The target is coiled-coil-helix-coiled-coil-helix domain-containing protein 7 from Ciona intestinalis: MAGKKTTNYFNRDVNPCVEEQKESIACLEGNNYKKDKCNIPFANYQECVGFWKNVSRKRNQQGIQPAIPTLSEQEQIKRFLGDKLPYIALSDS

The starting binder is an antibody Fv: VH: EVQLVESGGGLVQPGGSLRLSCAASGFTSTNYIMHWVRQAPGKGLEWVAYIWTNVGFTDYADSVKGRFTISADTSKNTAYLQMNSLRAEDTAVYYCSRREFSDNPEEYDDYWGQGTLVTVSS VL: DIQMTQSPSSLSASVGDRVTITCRASQAIDDLVAWYQQKPGKAPKLLIYAASKLASGVPSRFSGSGSGTDFTLTISSLQPEDFATYYCQSEGRPGTFGQGTKVEIK

The predicted pose of the binder on its target:
């Protein structure tokens, strides 16, 4: 399925954690791919994924489409939660 | 025309329970937050709880945490506040409030019901 | 939790006066402040959200300012219908209202 990987290109409509993922990758690139040097960005990315996965699951259960919130909805959620957001949201590049 | 109507208030003894309802009509959006806000006689406003059904979030004021439960039935366009272990200091007019979001994430419309009185007294 | 400290607790003013009410958050909350008006026996009405944005149908004599911890509601020329109690609230967190400011006729 190597050709199918090219259809999974990221933006926040598909991956709400795209910038957090980029930060994890950048940490690996800056540290000779030593994973134990990148615990903080990894944990942040994992928290981000878990958060939006739970949101998407709840929306599916209620029949709300799209299950992954739109960009506007993502910003509303992040703005409302503020420091109660369980991860550090990174700005789009 | 949109409307929010609270119901379920009344007189109850300390330690008792009540369930408040907030029935919404005329709204078409699925992206909104329902709040409960109370006001003790002659006092200011106190936020009690919220539910954001679109995303499945709830939270409570420390003063009611563990005693009150907010919920919603989206098929009935109704939010609920289950109030258990009621105390005299819970005596207040309880308002429901609905924050409706627009396409701009910073913008919203704000709607309030007229309130329902809860009196906790022996 | 965020504490919202509102000042003054009451004030007396005449029609046409400029009225300023302040609100201080116990920690920085960006621009996440709303202002409400409440008249006796009625539900609160939103005046200002996001610290400075005017809610729908609110007269332009109402304005809000501030960012971080210090916020201000201003009524540029007080009208008879503006005698009410005003509250600030943190928007983004399930948050606390200020204690209220009663604006009374002088």
């Amino acid at each position: 399925m190597a050709g199918k990987k090219t259809t999974n290109y990221f933006n926040r409509d598909v991956n709400p954690c795209v910038e957090e993922q980029k930060e994890s990758i950048a940490c690996l690139e800056g540290n000779n791919y030593k994973k134990d040097k990148c615990n903080i960005p990894f944990a942040n990315y994992q928290e981000c994924v878990g958060f939006w996965k739970n949101v998407s699951r709840k929306r599916n259960q209620q029949g709300i489409q799209p299950a992954i919130p739109t960009l506007s909805e993502q910003e509303q959620i992040k703005r409302f939660l503020g420091d109660k957001l369980p991860y550090i949201a990174l700005s789009d590049s | 025309e949109v409307q929010l109507v609270e119901s379920g208030g009344g007189l109850v003894q300390p330690g008792g329970s009540l369930r408040l309802s907030c029935a919404a009509s005329g709204f078409t959006s699925t992206n909104y937050i329902m709040h409960w806000v109370r006001q003790a006689p002659g006092k200011g406003l106190e936020w009690v709880a919220y539910i954001w059904t679109n995303v499945g979030f709830t939270d409570y004021a420390d003063s009611v945490k563990g005693r009150f439960t907010i919920s919603a039935d989206t098929s009935k366009n109704t939010a609920y506040l289950q109030m258990n272990s009621l105390r005299a200091e819970d005596t207040a007019v309880y308002y429901c409030s609905r924050r409706e979001f627009s396409d701009n994430p910073e913008e919203y419309d704000d709607y309030w019901g007229q309130g329902t009185l809860v009196t906790v007294s022996s | 939790d965020i504490q919202m400290t509102q000042s003054p607790s009451s004030l007396s003013a005449s029609v046409g006066d400029r009225v300023t009410i302040t609100c201080r958050a116990s920690q920085a909350i960006d621009d996440l402040v709303a202002w409400y008006q409440q008249k006796p026996g009625k539900a609160p009405k939103l005046l200002i959200y996001a610290a400075s944005k005017l809610a729908s149908g609110v007269p332009s004599r109402f304005s809000g300012s501030g960012s971080g911890t210090d916020f201000t509601l201003t009524i540029s020329s007080l009208q008879p219908e503006d005698f009410a109690t005003y509250y600030c609230q943190s928007e983004g967190r399930p948050g606390t209202f200020g204690q209220g400011t009663k604006v009374e006729i002088k």

The site is mostly helical. The heavy chain (HC) covers target Gln76, Ile77 and Phe80, while the light chain (LC) meets target Arg79 and Asp83. Binder residues are marked HC or LC, unmarked residues are the target's, and numbering is sequential along each chain. Every structure and binding effect here is computed, not measured. Each mutant is made from and compared with the baseline, the best design so far.

What does HC G56Q do in CDR-H2?

Prediction: Binding is essentially unchanged. Glycine grazes Lys58, whereas glutamine lies against Gln62 and hydrogen-bonds to it, without evident benefit. The baseline stays.

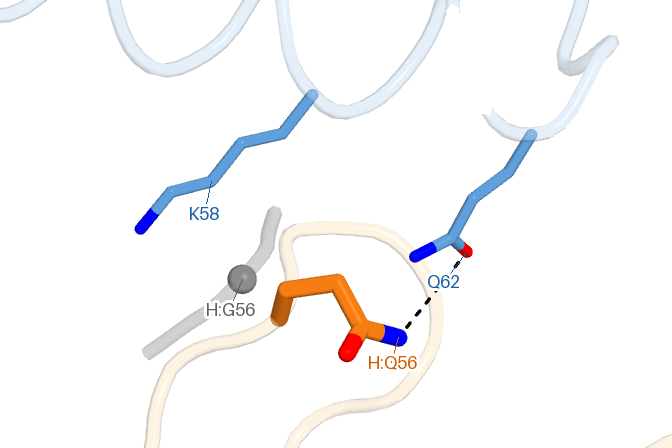
HC G56Q beside Lys58 and Gln62, with the old side chain gray, the new one orange and target residues blue. Each close-up shows one of several predicted models, with close polar atoms joined by dashes; the discussion ignores those that don't recur across predictions.

What about its neighbour, with HC F57G?

Prediction: Binding is greatly reduced. The ring rests on a hydrophobic patch of Phe51, Val55, Ile77 and Leu81, and the glycine mutant cannot be placed reliably on the target. Lost packing or a looser loop may be responsible.

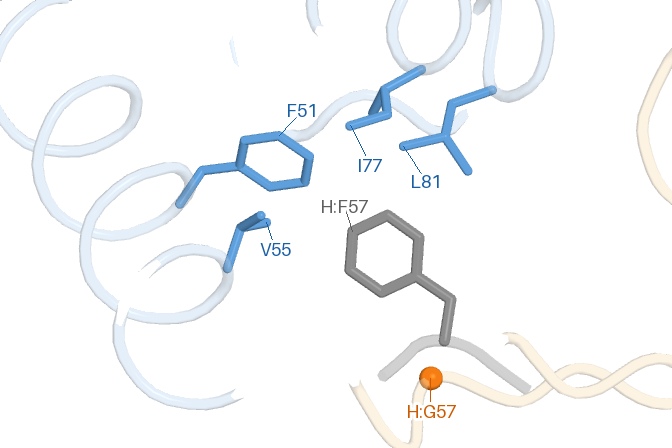
HC F57G, overlaid on the baseline pose, with Phe51, Val55, Ile77 and Leu81.

How do HC F57N and LC R93K fare together?

Prediction: The effect is strongly negative, leaving no dependable pose. Both the ring and the CDR-L3 arginine that pairs with Asp83 are replaced, so their shares cannot be separated.

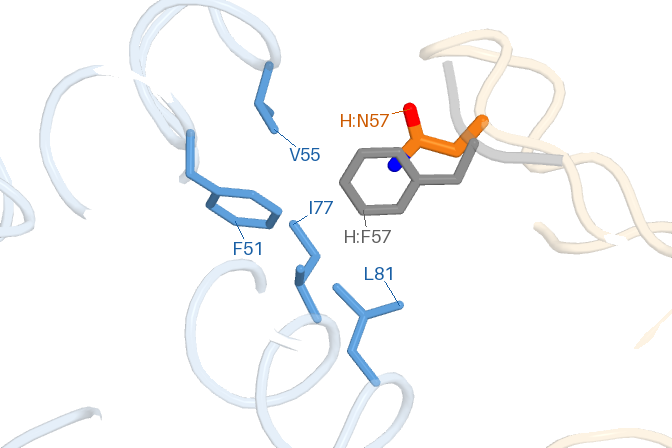
HC F57N, overlaid on the baseline pose, near Phe51, Val55, Ile77 and Leu81.

What follows from LC Q27I in CDR-L1?

Prediction: Binding stays about level. Glutamine hydrogen-bonds to Asp83 and isoleucine only brushes it, suggesting that this bond is dispensable.

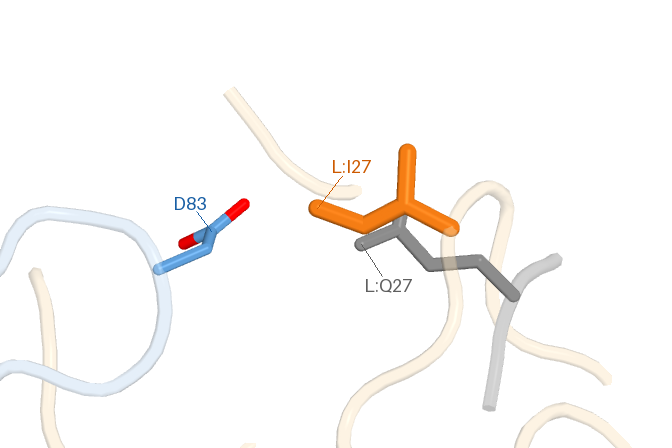
LC Q27I beside Asp83.

And HC T53S in CDR-H2?

Prediction: The effect is neutral. The hydrogen bond to Gln62 uses the binder's backbone and survives removal of the methyl group. Elsewhere, LC Leu32 loses its contact with Arg79.

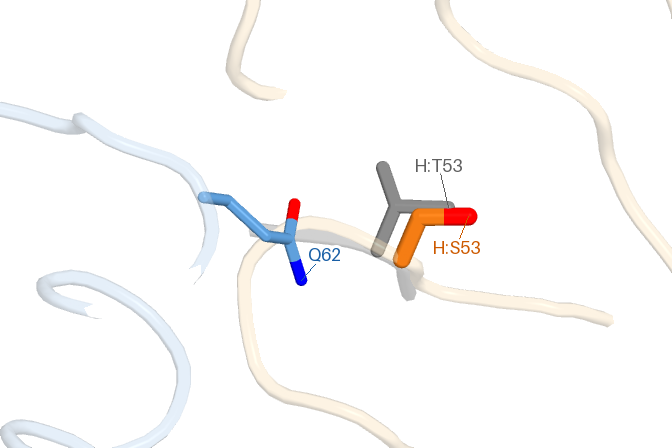
HC T53S beside Gln62.

What happens with HC W52L plus LC L32D?

Prediction: The pair is predicted to weaken binding sharply, and no reliable pose emerges. In the baseline, HC Trp52 lies across Gln76, Ile77 and Phe80, and LC Leu32 leans on Arg79. Either loss could matter.

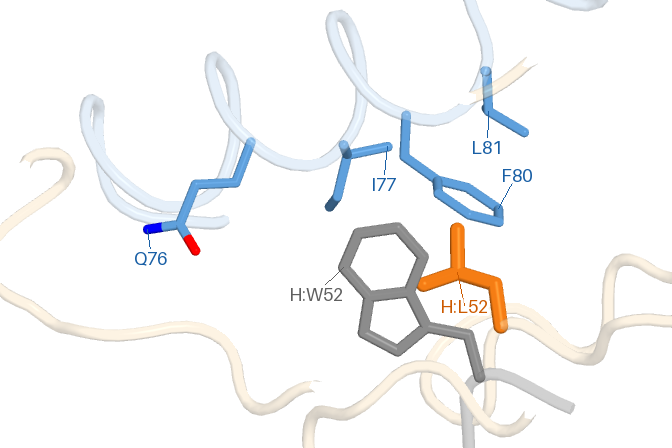
HC W52L with Gln76, Ile77, Phe80 and Leu81.

What does HC W52I do alone?

Prediction: Binding is greatly reduced, again without a trustworthy pose. This substitution isolates the position, and suggests that a smaller aliphatic side chain cannot cover Gln76, Ile77 and Phe80 as the broad indole does.

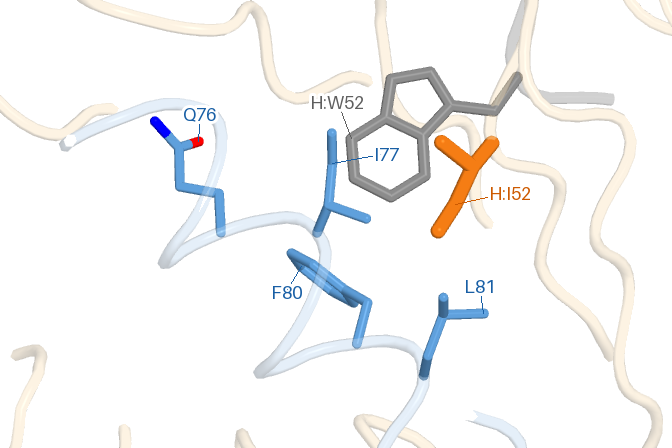
HC W52I with Gln76, Ile77, Phe80 and Leu81.

How about HC F101M in CDR-H3 with LC P94V in CDR-L3?

Prediction: Binding is roughly unchanged, so the starting design remains the baseline. Methionine takes over the ring's packing against Gln76. Valine loses proline's faint contact with Lys84, and LC Arg93 gives up its Asp83 salt bridge and sits near the like-charged Lys84.

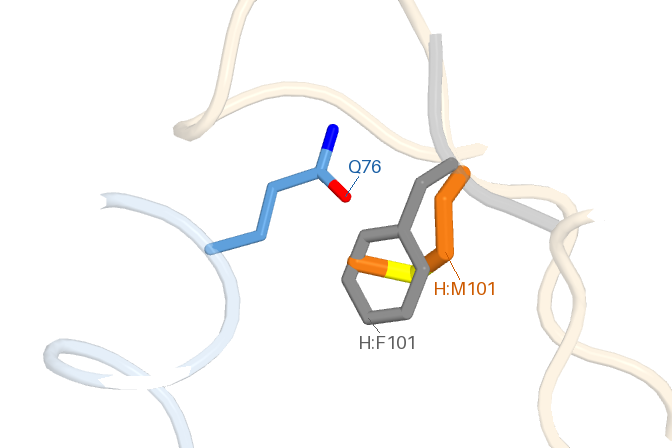
HC F101M beside Gln76.

What comes of HC N104E in CDR-H3?

Prediction: Binding is improved, and this mutant becomes the baseline. Asparagine skims Ser72 and Gln76, and glutamate only Gln76, so direct contacts explain little. The gain may be indirect: LC Glu91 forms a salt bridge with Arg79, although LC Arg93 also approaches Lys84.

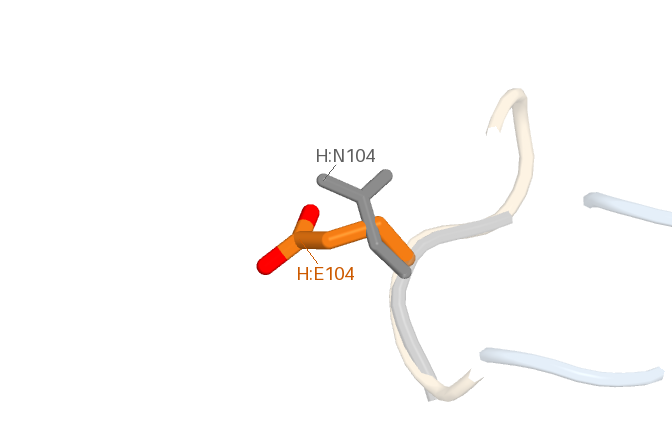
HC N104E, with no target residue near enough to draw.

What if HC N54S is paired with LC G92R?

Prediction: The pair is predicted to boost binding, and both substitutions are carried forward. Serine trades asparagine's hydrogen bond to Arg59 for glancing contacts. In CDR-L3, where glycine hardly reaches Phe80, arginine hydrogen-bonds to the Arg79 backbone and rests against Gly82. These contacts may outweigh the links lost from HC Gly56 to Lys58, LC Gln27 to Asp83 and LC Glu91 to Arg79, but neither substitution is tested alone.

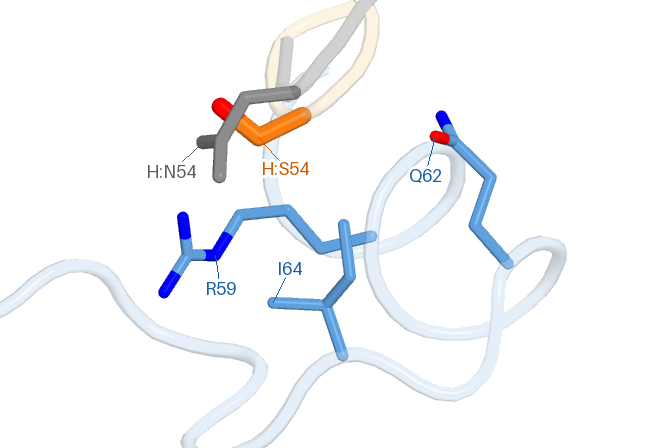
HC N54S with Arg59, Gln62 and Ile64.

Where do HC Y50F and HC F101P lead?

Prediction: The effect is strongly negative. Phenylalanine keeps tyrosine's contact with Phe80, but proline loses the packing against Gln76. Contacts from HC Asn31 to Gln76, HC Asp103 to Ser72 and HC Pro105 to Glu75 also disappear, perhaps because CDR-H3 changes shape.

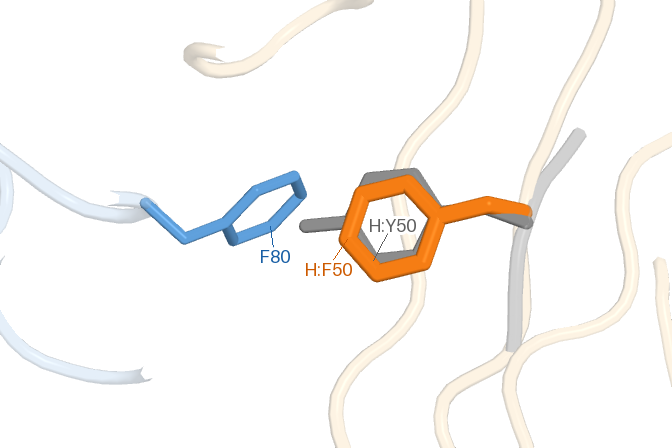
HC Y50F beside Phe80.

What about HC F101L by itself?

Prediction: Binding is reduced. Leucine only grazes Gln76, and HC Pro105 comes away from Glu75. Hydrophobicity alone seems insufficient to replace the ring.

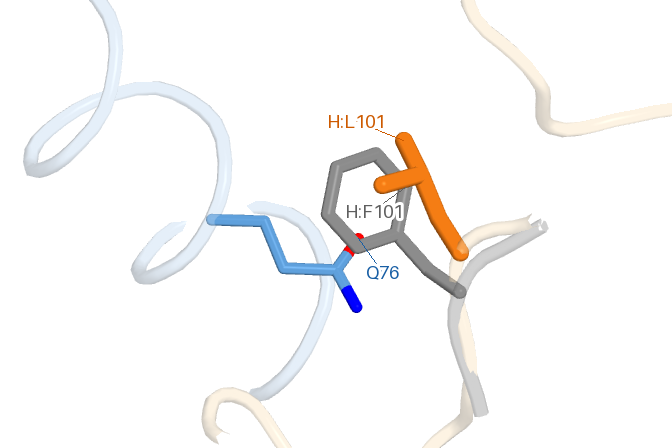
HC F101L beside Gln76.

How does HC T30A in CDR-H1 combine with HC F101K?

Prediction: This mutant is predicted to diminish binding greatly. Alanine sits more snugly against Ile64 than threonine does, and lysine still lies along Gln76. However, HC Asp103 loses Ser72 and HC Pro105 loses Glu75, so the cost may lie in the surrounding loop.

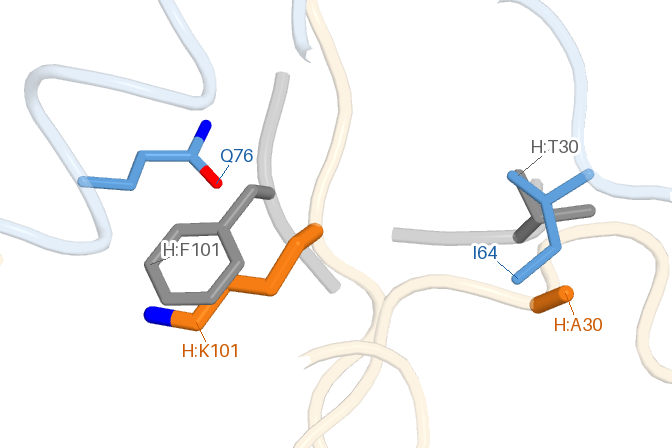
HC F101K and HC T30A with Ile64 and Gln76.

And HC F101V?

Prediction: Binding is sharply reduced. Short, branched valine scarcely reaches Gln76, and HC Pro105 again leaves Glu75. HC Asn31 switches its hydrogen bond from Gln76 to Glu73, while HC Asp103 comes close to that same acidic residue, where repulsion is plausible.

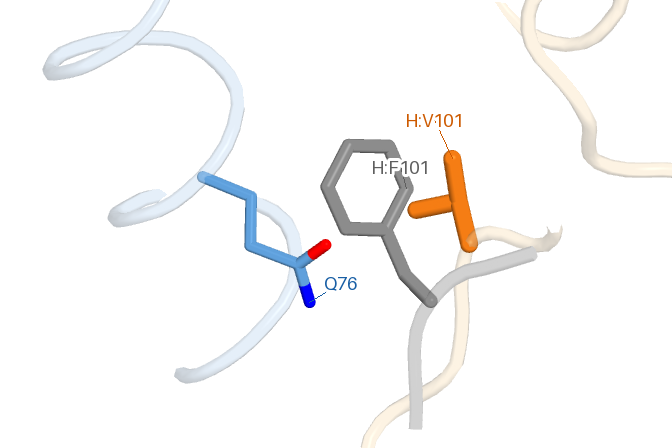
HC F101V beside Gln76.

What does HC T30L do?

Prediction: Binding is about the same, and the baseline holds. Leucine, like threonine, makes only marginal contact with Ile64.

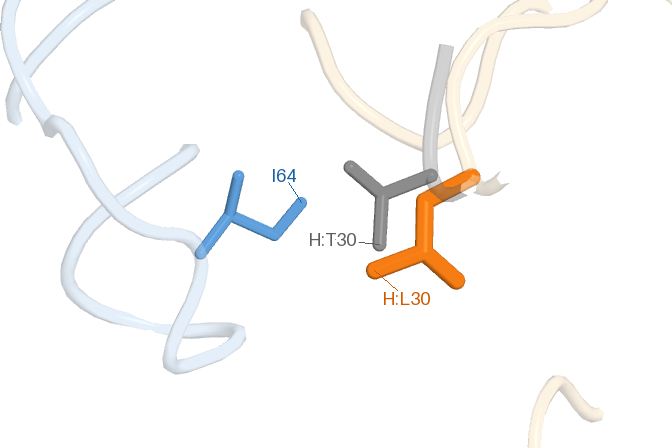
HC T30L beside Ile64.

What happens with HC F57S and HC T58I in CDR-H2?

Prediction: The pair is predicted to strengthen binding, and both join the baseline. The contacts do not explain why. Serine retains only a light touch on Leu81 from the ring's hydrophobic patch, HC Val55 loses target Val55, and neither residue at HC position 58 makes steady contact. The contrast with glycine and asparagine at HC position 57 could reflect serine itself, the adjacent isoleucine or the altered baseline.

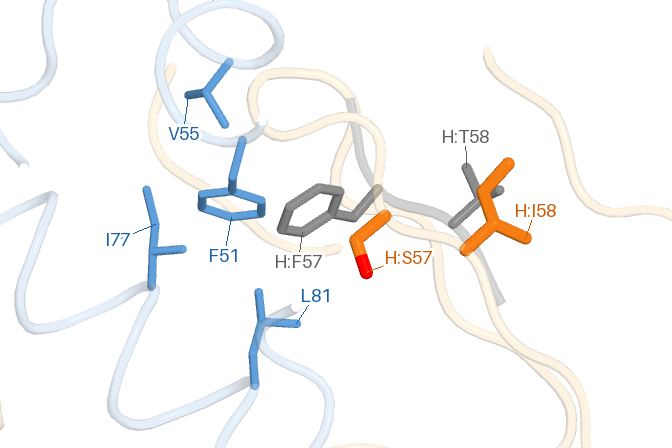
HC F57S and HC T58I with Phe51, Val55, Ile77 and Leu81.

What follows from HC Y50K?

Prediction: The effect is strongly negative, and the pose becomes uncertain. Tyrosine's ring sits against Phe80, a nonpolar neighbour that probably suits a charged lysine poorly.

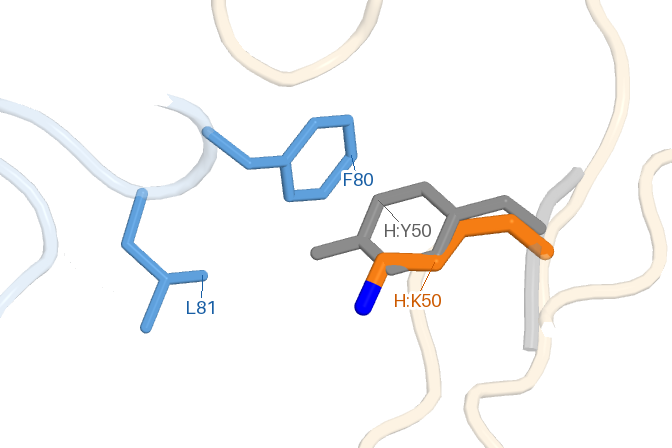
HC Y50K, overlaid on the baseline pose, with Phe80 and Leu81.

How do HC G56D and HC R99S fare?

Prediction: Binding is greatly reduced. Where glycine only brushes Lys58, aspartate forms a salt bridge with it and a hydrogen bond to target Asn54. Yet serine loses arginine's slight contact with Phe80, HC Trp52 leaves Gln76, and HC Pro105 leaves Glu75. The new polar bonds apparently cannot compensate, though either substitution could cause the losses.

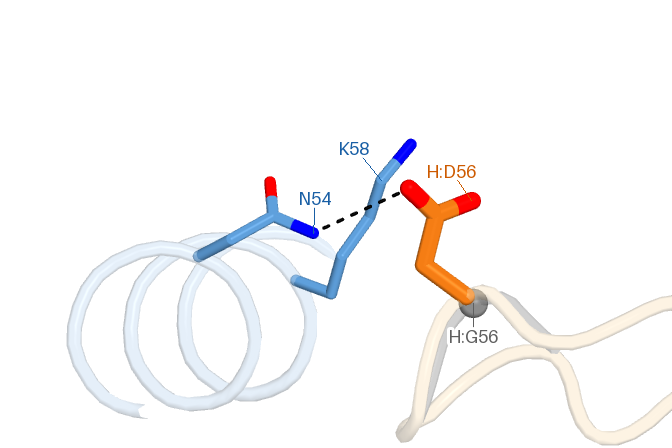
HC G56D with target Asn54 and Lys58.

The best design overall carries HC N54S, F57S, T58I and N104E with LC G92R, and its predicted binding is much improved over the start: VH: EVQLVESGGGLVQPGGSLRLSCAASGFTSTNYIMHWVRQAPGKGLEWVAYIWTSVGSIDYADSVKGRFTISADTSKNTAYLQMNSLRAEDTAVYYCSRREFSDEPEEYDDYWGQGTLVTVSS VL: DIQMTQSPSSLSASVGDRVTITCRASQAIDDLVAWYQQKPGKAPKLLIYAASKLASGVPSRFSGSGSGTDFTLTISSLQPEDFATYYCQSERRPGTFGQGTKVEIK

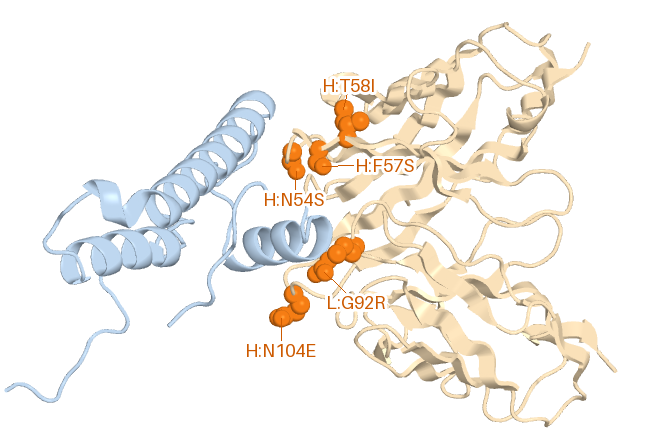
The final complex, with the target pale blue, the binder pale orange and side chains that differ from the start as orange spheres.

What, then, does this target want? The predictions favor aromatic side chains over Gln76, Ile77 and Phe80: HC Trp52, HC Tyr50 and HC Phe101. Methionine appears tolerated at HC position 101, in a paired mutant, whereas every mutant with leucine, valine, lysine or proline there fares worse and loses the contact between HC Pro105 and Glu75.

Around that core, the confidently modelled final interface has hydrogen bonds from HC Asn31 and the CDR-H3 backbone to Gln76, and from that backbone to Ser72. Acidic LC Asp31 pairs with the Arg79 side chain, while LC Arg92 reaches its backbone. The predictions also favor glutamate at HC position 104, and support HC Ser54 with LC Arg92, and HC Ser57 with HC Ile58, only as pairs.

They argue against aliphatic replacements for HC Trp52, lysine at HC position 50, and new polar bonds at the rim that come at the expense of packing against Glu75 and Gln76.